Researcher: This site asks a binder to cover a sheet of aromatic and aliphatic side chains while also suiting the acids and arginines around them. The target is a bacterial SnoaL-like domain-containing protein.

Target sequence: MPDRERVLDFIACVKAGKFVEAIERFYTGDATMQENAHPPRGGRDALAKSERKVLETSRIVTREADWFLVDGDRSVVNWVFEITGPDGKTRVMNEMACQDWQGDLIHRERFYYDPASVTEAGEKP

Starting minibinder, 67 residues: MVKRDGVLSKNSEAKVRAVIRSSRMNIRVLRRQVEERGDPEAREQLPMIQRAHSVARRVLAEIEAAQ

Here is the predicted structure of the unmutated complex.
């Protein structure tokens, strides 16, 4: 299970906007990410490649990590991101990210959010 | 880490209120996954988020009582 300092390092990396670095440093080679009930996507290298592609056309700013929990091999972080896409519009995304750890690396992560609650900047979740 | 000890402040109250709002939304999303899909992972997560919500509400009550 991860110690608290490891989880805080992960959170700090994401808060600094180092999204690709976070994937490369904190995930197992076969890690998966899942959004809501959609099929999981997987493989650390594929996840990092996908994130680099998103960042080519979108700006993502971590507005807040509202809160986090660590319980054994599990952690939960609530993120608020501001995402400016290719259309130049900024949207606010509030999501709950749940991590299953294998030692000090994330093996599985699932994001929970309401797709209808993704709103333009200035609205509150 | 769920401990919320410390000196009360405006910034602390605003943060606690943000936690209450986000956890309420998270609970709603998790319940939908459980009720509509029987999602076992969402069912496992729900008590942990409900506890975080309850703690945040208790901390807010303490802040308000100190004012």

Modeller: The structures and the binding outcomes drawn from them are all computed, not measured. The binder lays two helices across the site. Each step edits the baseline, meaning the best binder so far.

Researcher: Start with E41→N in the second helix. E41 forms salt bridges with the target's R108 and R110, but also sits near its acidic D100.

Modeller: Predicted binding is weaker, and the starting design stays the baseline. The variant has no reliable placement on the target. Pairing with the arginines probably outweighs any repulsion from D100.

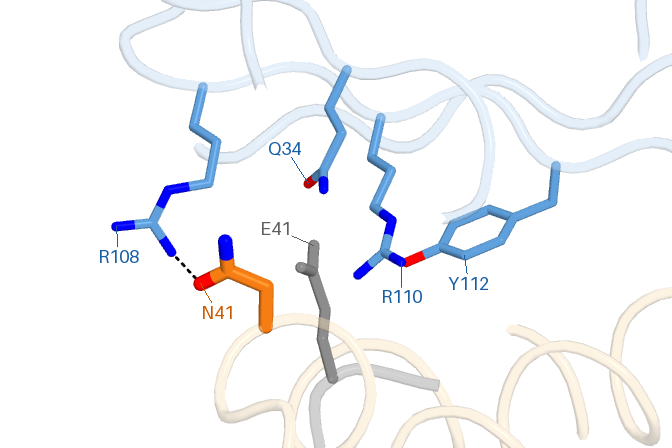
E41→N, with the old side chain in gray, the new one in orange, and target Q34, R108, R110 and Y112 in blue. In every panel, a dashed line is a polar contact in that particular model; only those that persist from model to model count as bonds in the text.

Researcher: What about R51→N, on the same helix? R51 only grazes target D71.

Modeller: The edit is computed to be unfavorable and is dropped. The binder's position becomes uncertain, which such a faint original contact does not explain.

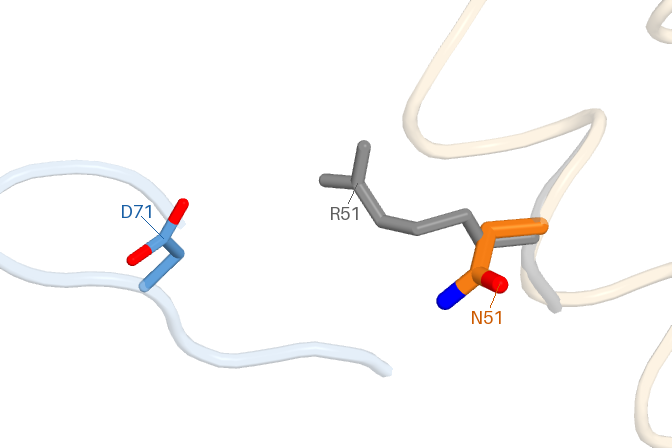
R51→N beside target D71.

Researcher: In the first helix, S23 just brushes target W67. How does S23→P fare?

Modeller: The modelled interaction gets weaker, with no dependable bound arrangement, so serine stays. Proline lacks the backbone NH needed for helical hydrogen bonding, and it may distort a stretch that carries the binder's S22 and N26.

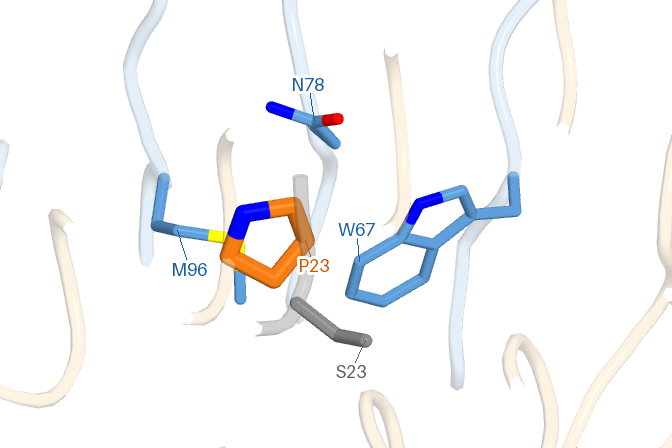
S23→P near target W67, N78 and M96.

Researcher: I49, in the second helix, rests against target W67, V76 and M96. What does I49→D do?

Modeller: It is predicted to diminish binding and is set aside. No convincing complex forms, plausibly because a carboxylate would have to shed water in a nonpolar patch with no charge to balance it.

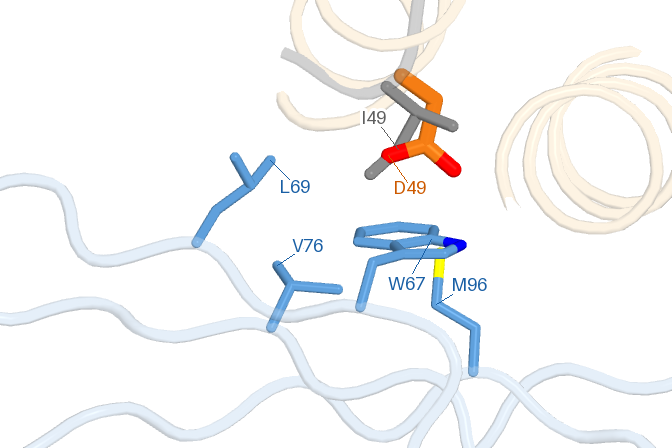
I49→D, overlaid on the earlier design's pose, with target W67, L69, V76 and M96.

Researcher: And I49→A, facing that same patch?

Modeller: Predicted binding is much stronger, and this becomes the baseline. A49 touches only target M96. Binder S22 gains a hydrogen bond to target N78, binder N26 gains one to target W67, and binder Q45 meets target Y112. The binder's M48 and A52 lose contact with target D71 and L69, respectively. A smaller side chain likely lets the helices settle into a better fit.

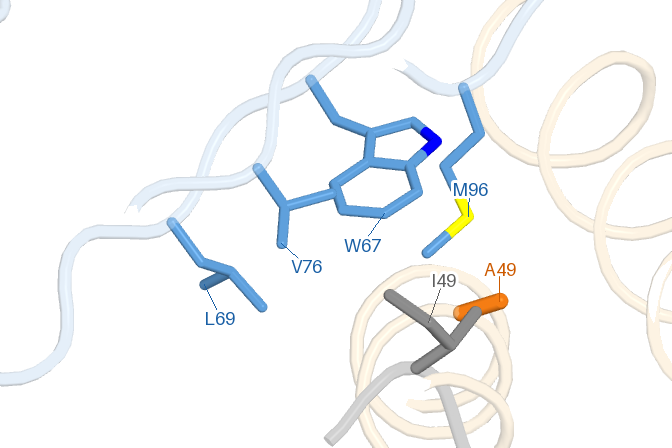
I49→A with target W67, L69, V76 and M96.

Researcher: L8 sits in the binder's second strand, with no consistent target contact. What comes of L8→E?

Modeller: That is predicted to boost binding, and it joins A49 in the baseline. E8 forms a salt bridge with target R4, lies against target F68 and makes a backbone-to-backbone hydrogen bond with it. Binder V7 also reaches target W67, although binder K3 now sits near the like-charged R4. The new charge pair may hold the strand against the target's sheet.

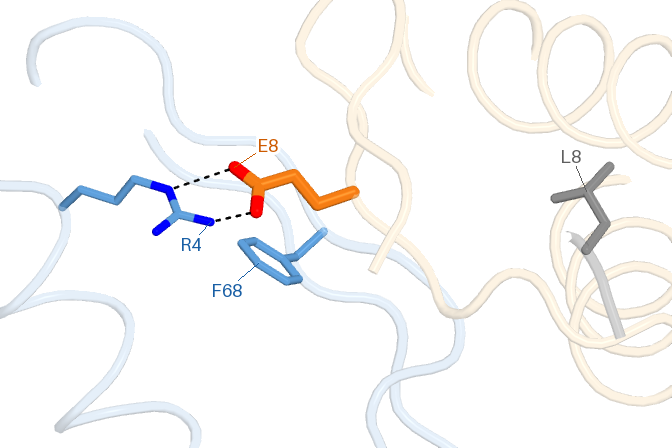
L8→E, with the old binder overlaid on the new pose, beside target R4 and F68.

Researcher: M48 in the second helix leans on target L69. Does M48→L matter?

Modeller: Predicted binding is about the same, so methionine stays. L48 keeps the contact with L69, while binder R51 loses its own. Either nonpolar side chain seems adequate here.

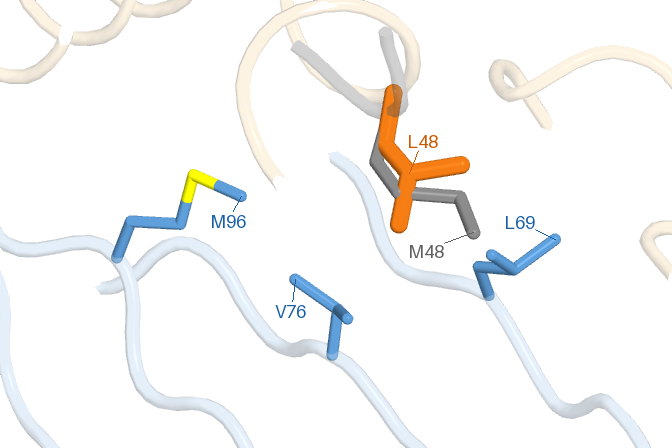
M48→L near target L69, V76 and M96.

Researcher: V29, in the first helix, lies against target Y112, Y113 and D114. What happens with V29→L?

Modeller: The modelled interaction gets much weaker, and valine is retained. L29 keeps the tyrosines but loses D114. Binder M48 picks up target V76, but binder S22 loses target D66 and N94, and binder N26 loses its hydrogen bond to target W67. The longer side chain may push this helix out of position.

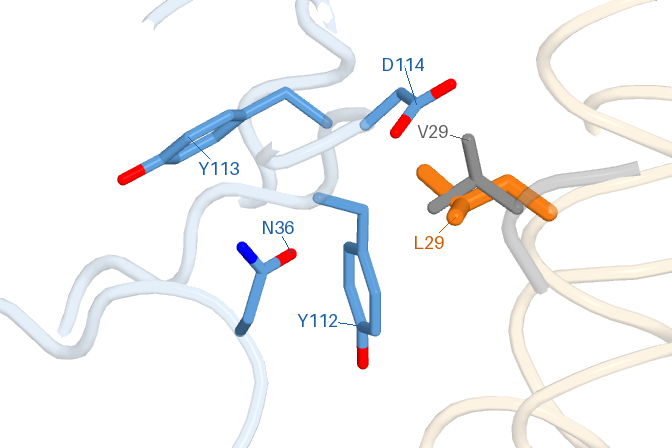
V29→L with target N36, Y112, Y113 and D114.

Researcher: E44 on the second helix makes a salt bridge with target R74. How about E44→W?

Modeller: It is computed to be strongly unfavorable and goes no further. W44 lies against R74 and binder A49 reaches target W67, but the binder's V7 loses W67, and its E8 loses the salt bridge and backbone hydrogen bond. Aromatic contact apparently cannot replace the charge pair, though the distant losses have no clear cause.

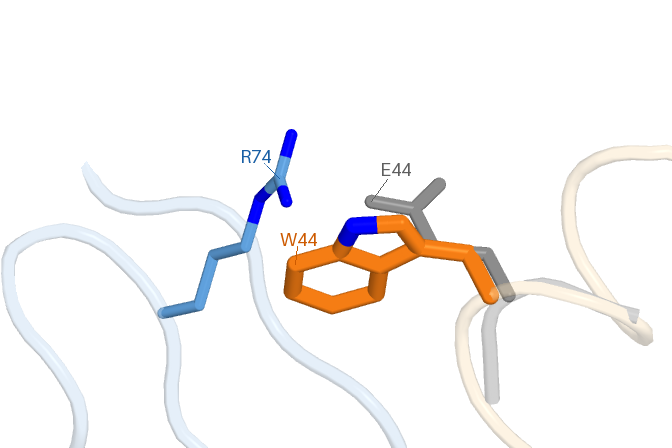
E44→W beside target R74.

Researcher: D39, in the loop between the helices, pairs with target R110. What is the result of D39→E?

Modeller: Predicted binding is far weaker, so aspartate stays. The variant cannot be placed with confidence. Since the charge is unchanged, the extra methylene may spoil the reach to R110 or the shape of the loop.

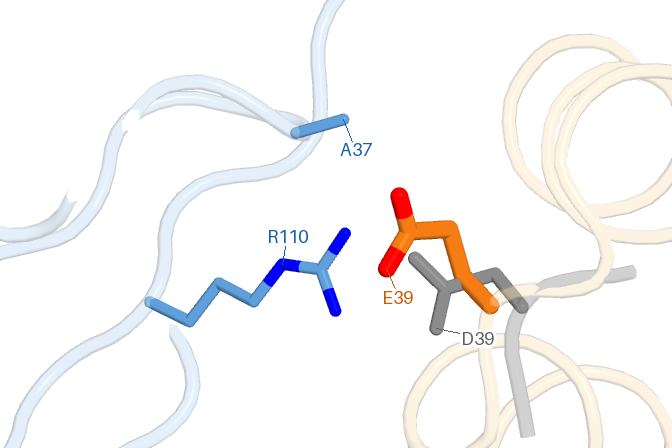
D39→E, overlaid on the earlier design's pose, with target A37 and R110.

Researcher: Back to E41 and its salt bridges with target R108 and R110. What does E41→M give?

Modeller: It is predicted to diminish binding sharply and is not kept. M41 touches those arginines but cannot offset their charge, which is the likely cost. Binder M48 gains target V76, while the binder's V7 loses target W67 and its E8 loses the salt bridge to target R4.

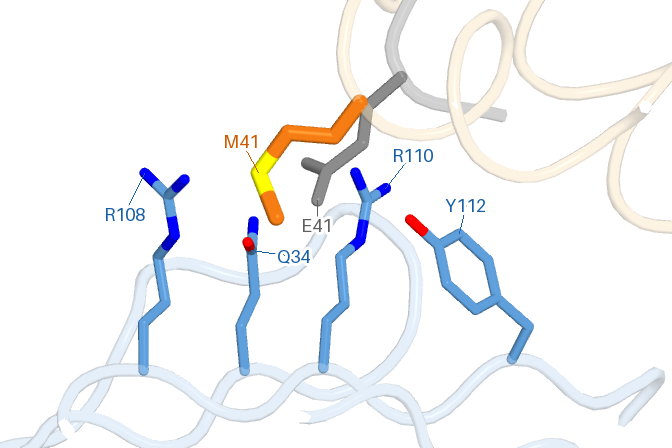
E41→M among target Q34, R108, R110 and Y112.

Researcher: And E41→W, replacing the same salt-bridging glutamate?

Modeller: The modelled interaction gets far weaker, and glutamate stays. W41 spreads over target C98, D100, R108, R110 and Y112, and hydrogen bonds to D100. Packing also grows around target R74 and V76, but binder K15 loses its salt bridge to target E64, and binder S22 its hydrogen bond to target N78. Asparagine, methionine and tryptophan all fall short here, which suggests that negative charge matters more than contact area.

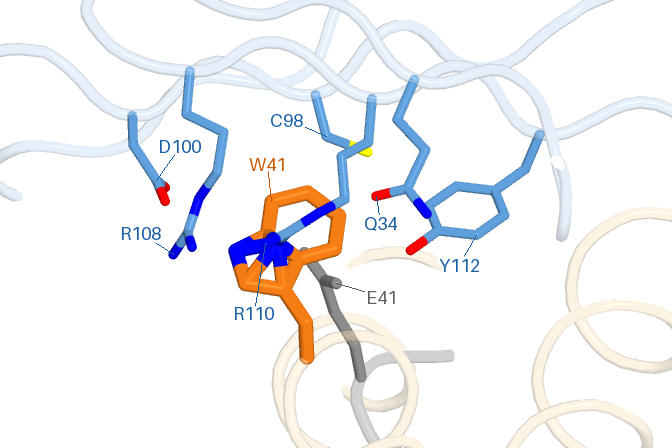
E41→W among target Q34, C98, D100, R108, R110 and Y112.

Researcher: A49 touches target M96. What follows from A49→V?

Modeller: That edit is computed to be highly unfavorable, leaving alanine in place. V49 still touches M96, but the binder's V7 and E8 lose their links to target W67 and R4. Valine, like isoleucine, branches close to the backbone, so it may crowd the fit and suit the helix less well than alanine.

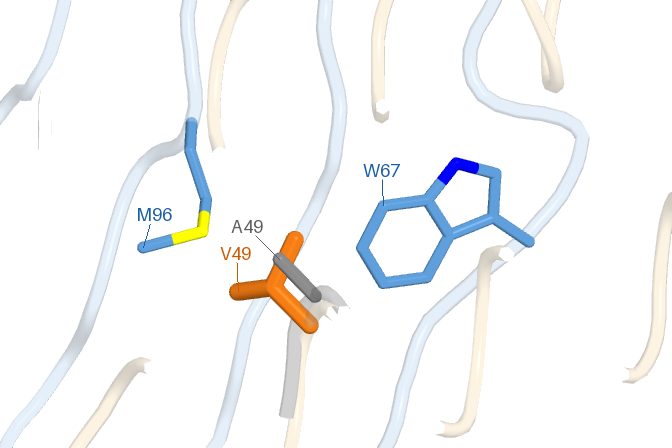
A49→V with target W67 and M96.

Researcher: A18 in the first helix makes only glancing contact with target D66. What about A18→R?

Modeller: Predicted binding is weaker, so the baseline holds. R18 does form a salt bridge with D66, but the binder's E8 loses its bridge to target R4, and its V7 leaves target W67. The new pair seems not to repay what the strand gives up.

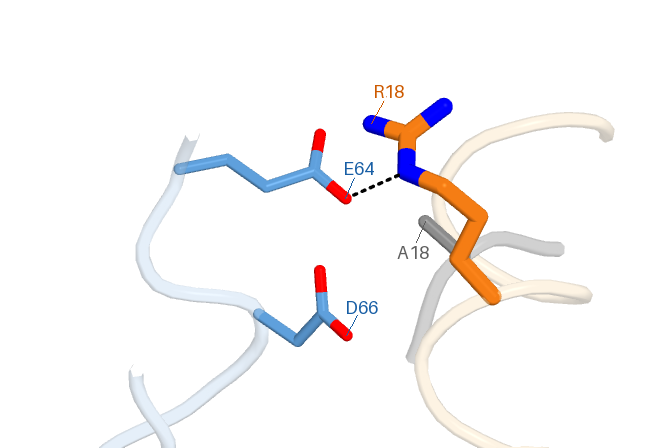
A18→R near target E64 and D66.

Researcher: K15, on that helix, has a salt bridge with target E64. How does K15→N turn out?

Modeller: It is predicted to diminish binding greatly and is discarded. No trustworthy bound structure emerges. A short, neutral amide probably cannot stand in for lysine along this acidic stretch of the target.

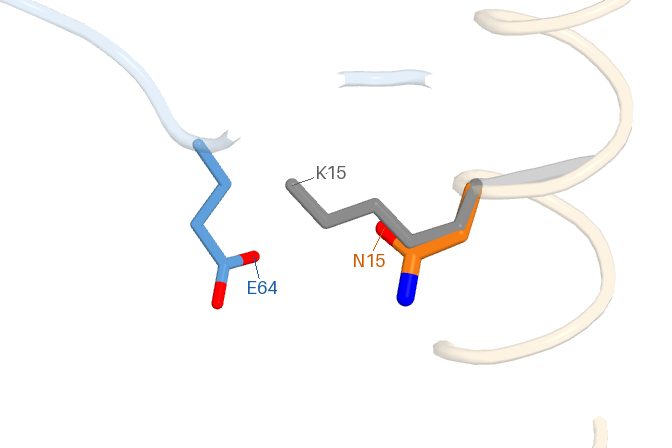
K15→N, overlaid on the earlier design's pose, beside target E64.

Researcher: In the current baseline, R51 rests on target L69. What does R51→F do?

Modeller: The modelled interaction gets much weaker, with no well-defined docking, and arginine remains. Asparagine and phenylalanine both remove a long, charged side chain, so charge or reach may matter, but the contacts do not settle it.

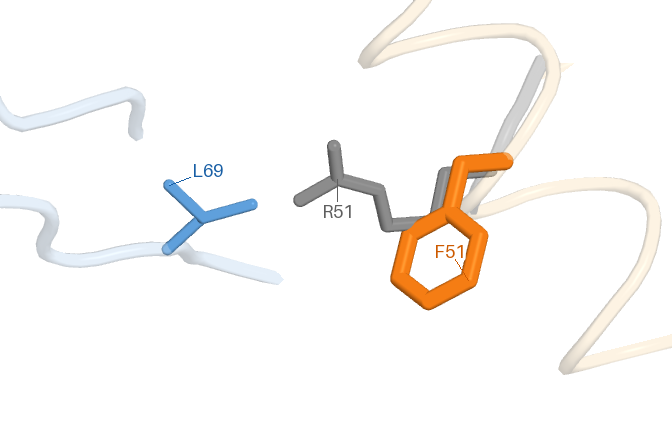
R51→F, overlaid on the earlier design's pose, beside target L69.

Researcher: S9, in the binder's second strand, touches target W67. What is the effect of S9→F?

Modeller: It is computed to be favorable and enters the baseline. F9 lies against W67, where an aromatic ring likely covers the indole better than serine can. Binder K15 switches its salt bridge from target E64 to D66, and binder S22 gives up hydrogen bonds to target N78 and N94, so those particular bonds appear dispensable.

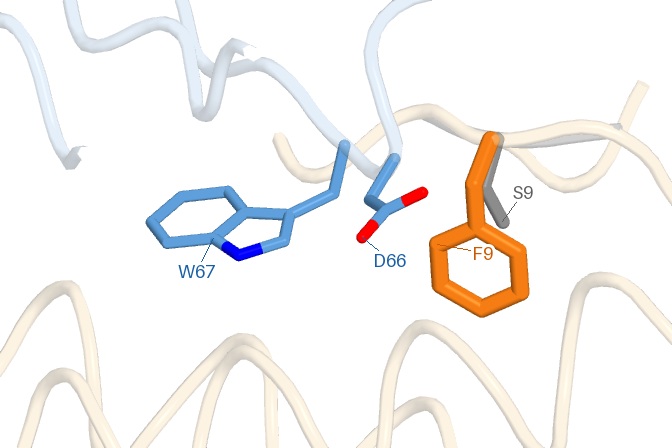
S9→F with target D66 and W67.

Researcher: Q33 in the first helix skims target N36, A37 and R110. And Q33→L?

Modeller: The modelled interaction is essentially unchanged, so glutamine stays. L33 meets target Y112, while binder N26 loses its hydrogen bond to target W67. The gain and loss may cancel.

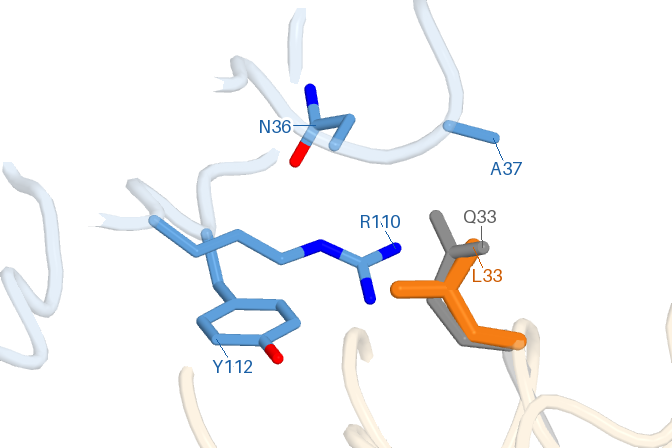
Q33→L near target N36, A37, R110 and Y112.

Researcher: F9 sits against target W67. How does F9→L compare?

Modeller: Predicted binding holds about level, and phenylalanine is retained. L9 only brushes target D66 and W67. Binder S22 regains its backbone hydrogen bond with target N94, while the binder's K15 and A49 lose target D66 and M96. Leucine's similar showing suggests that nonpolar bulk is enough, though its faint contacts leave the reason unclear.

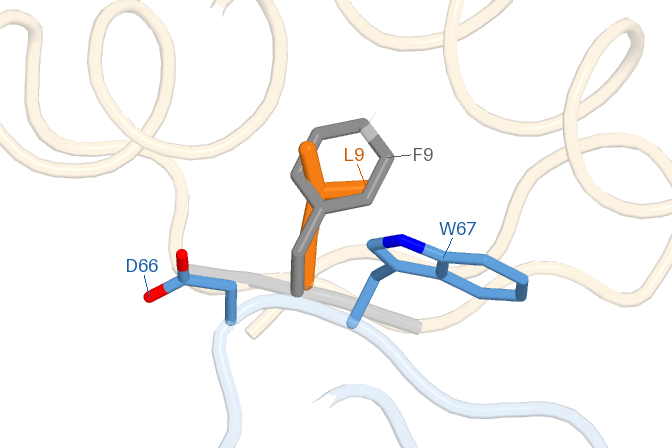
F9→L with target D66 and W67.

Researcher: Which design comes out best overall?

Modeller: The one carrying I49→A, L8→E and S9→F. Its predicted binding is much stronger than the starting design's, and its interface is modelled with confidence.

Its sequence: MVKRDGVEFKNSEAKVRAVIRSSRMNIRVLRRQVEERGDPEAREQLPMAQRAHSVARRVLAEIEAAQ

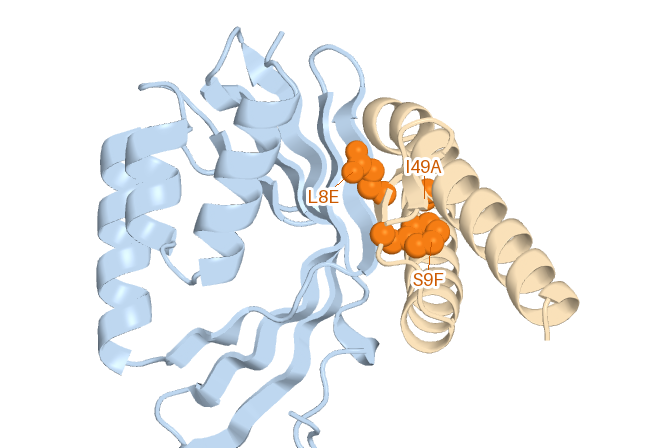
The whole final complex, with the target in pale blue, the binder in pale orange, and side chains that differ from the start as orange spheres.

Researcher: So what does this target want from a binder?

Modeller: The predictions favor a close-fitting nonpolar center: alanine at binder position 49 over target M96, and valine at 29 against target Y112 and Y113. Alongside them, binder V19 and L30 cover target W67 and M96, and binder N26 hydrogen bonds to target W67 and N78. On the binder's strand, they favor glutamate at 8, facing target R4 and F68, and phenylalanine or leucine at 9. Binder position 48 accepts methionine or leucine, and 33 glutamine or leucine.

Around that center, the predictions favor matched charges. The binder's D39, E41 and E44 meet the target's R110, R108 and R74, and its K15 meets target E64 or D66. Arginine is preferred at binder position 51, for unclear reasons. The binder edits they disfavor are proline within the first helix, charge or branching at 49, longer side chains at 29 or 39, arginine at 18, and trading a salt bridge for a neutral side chain, however much surface it covers.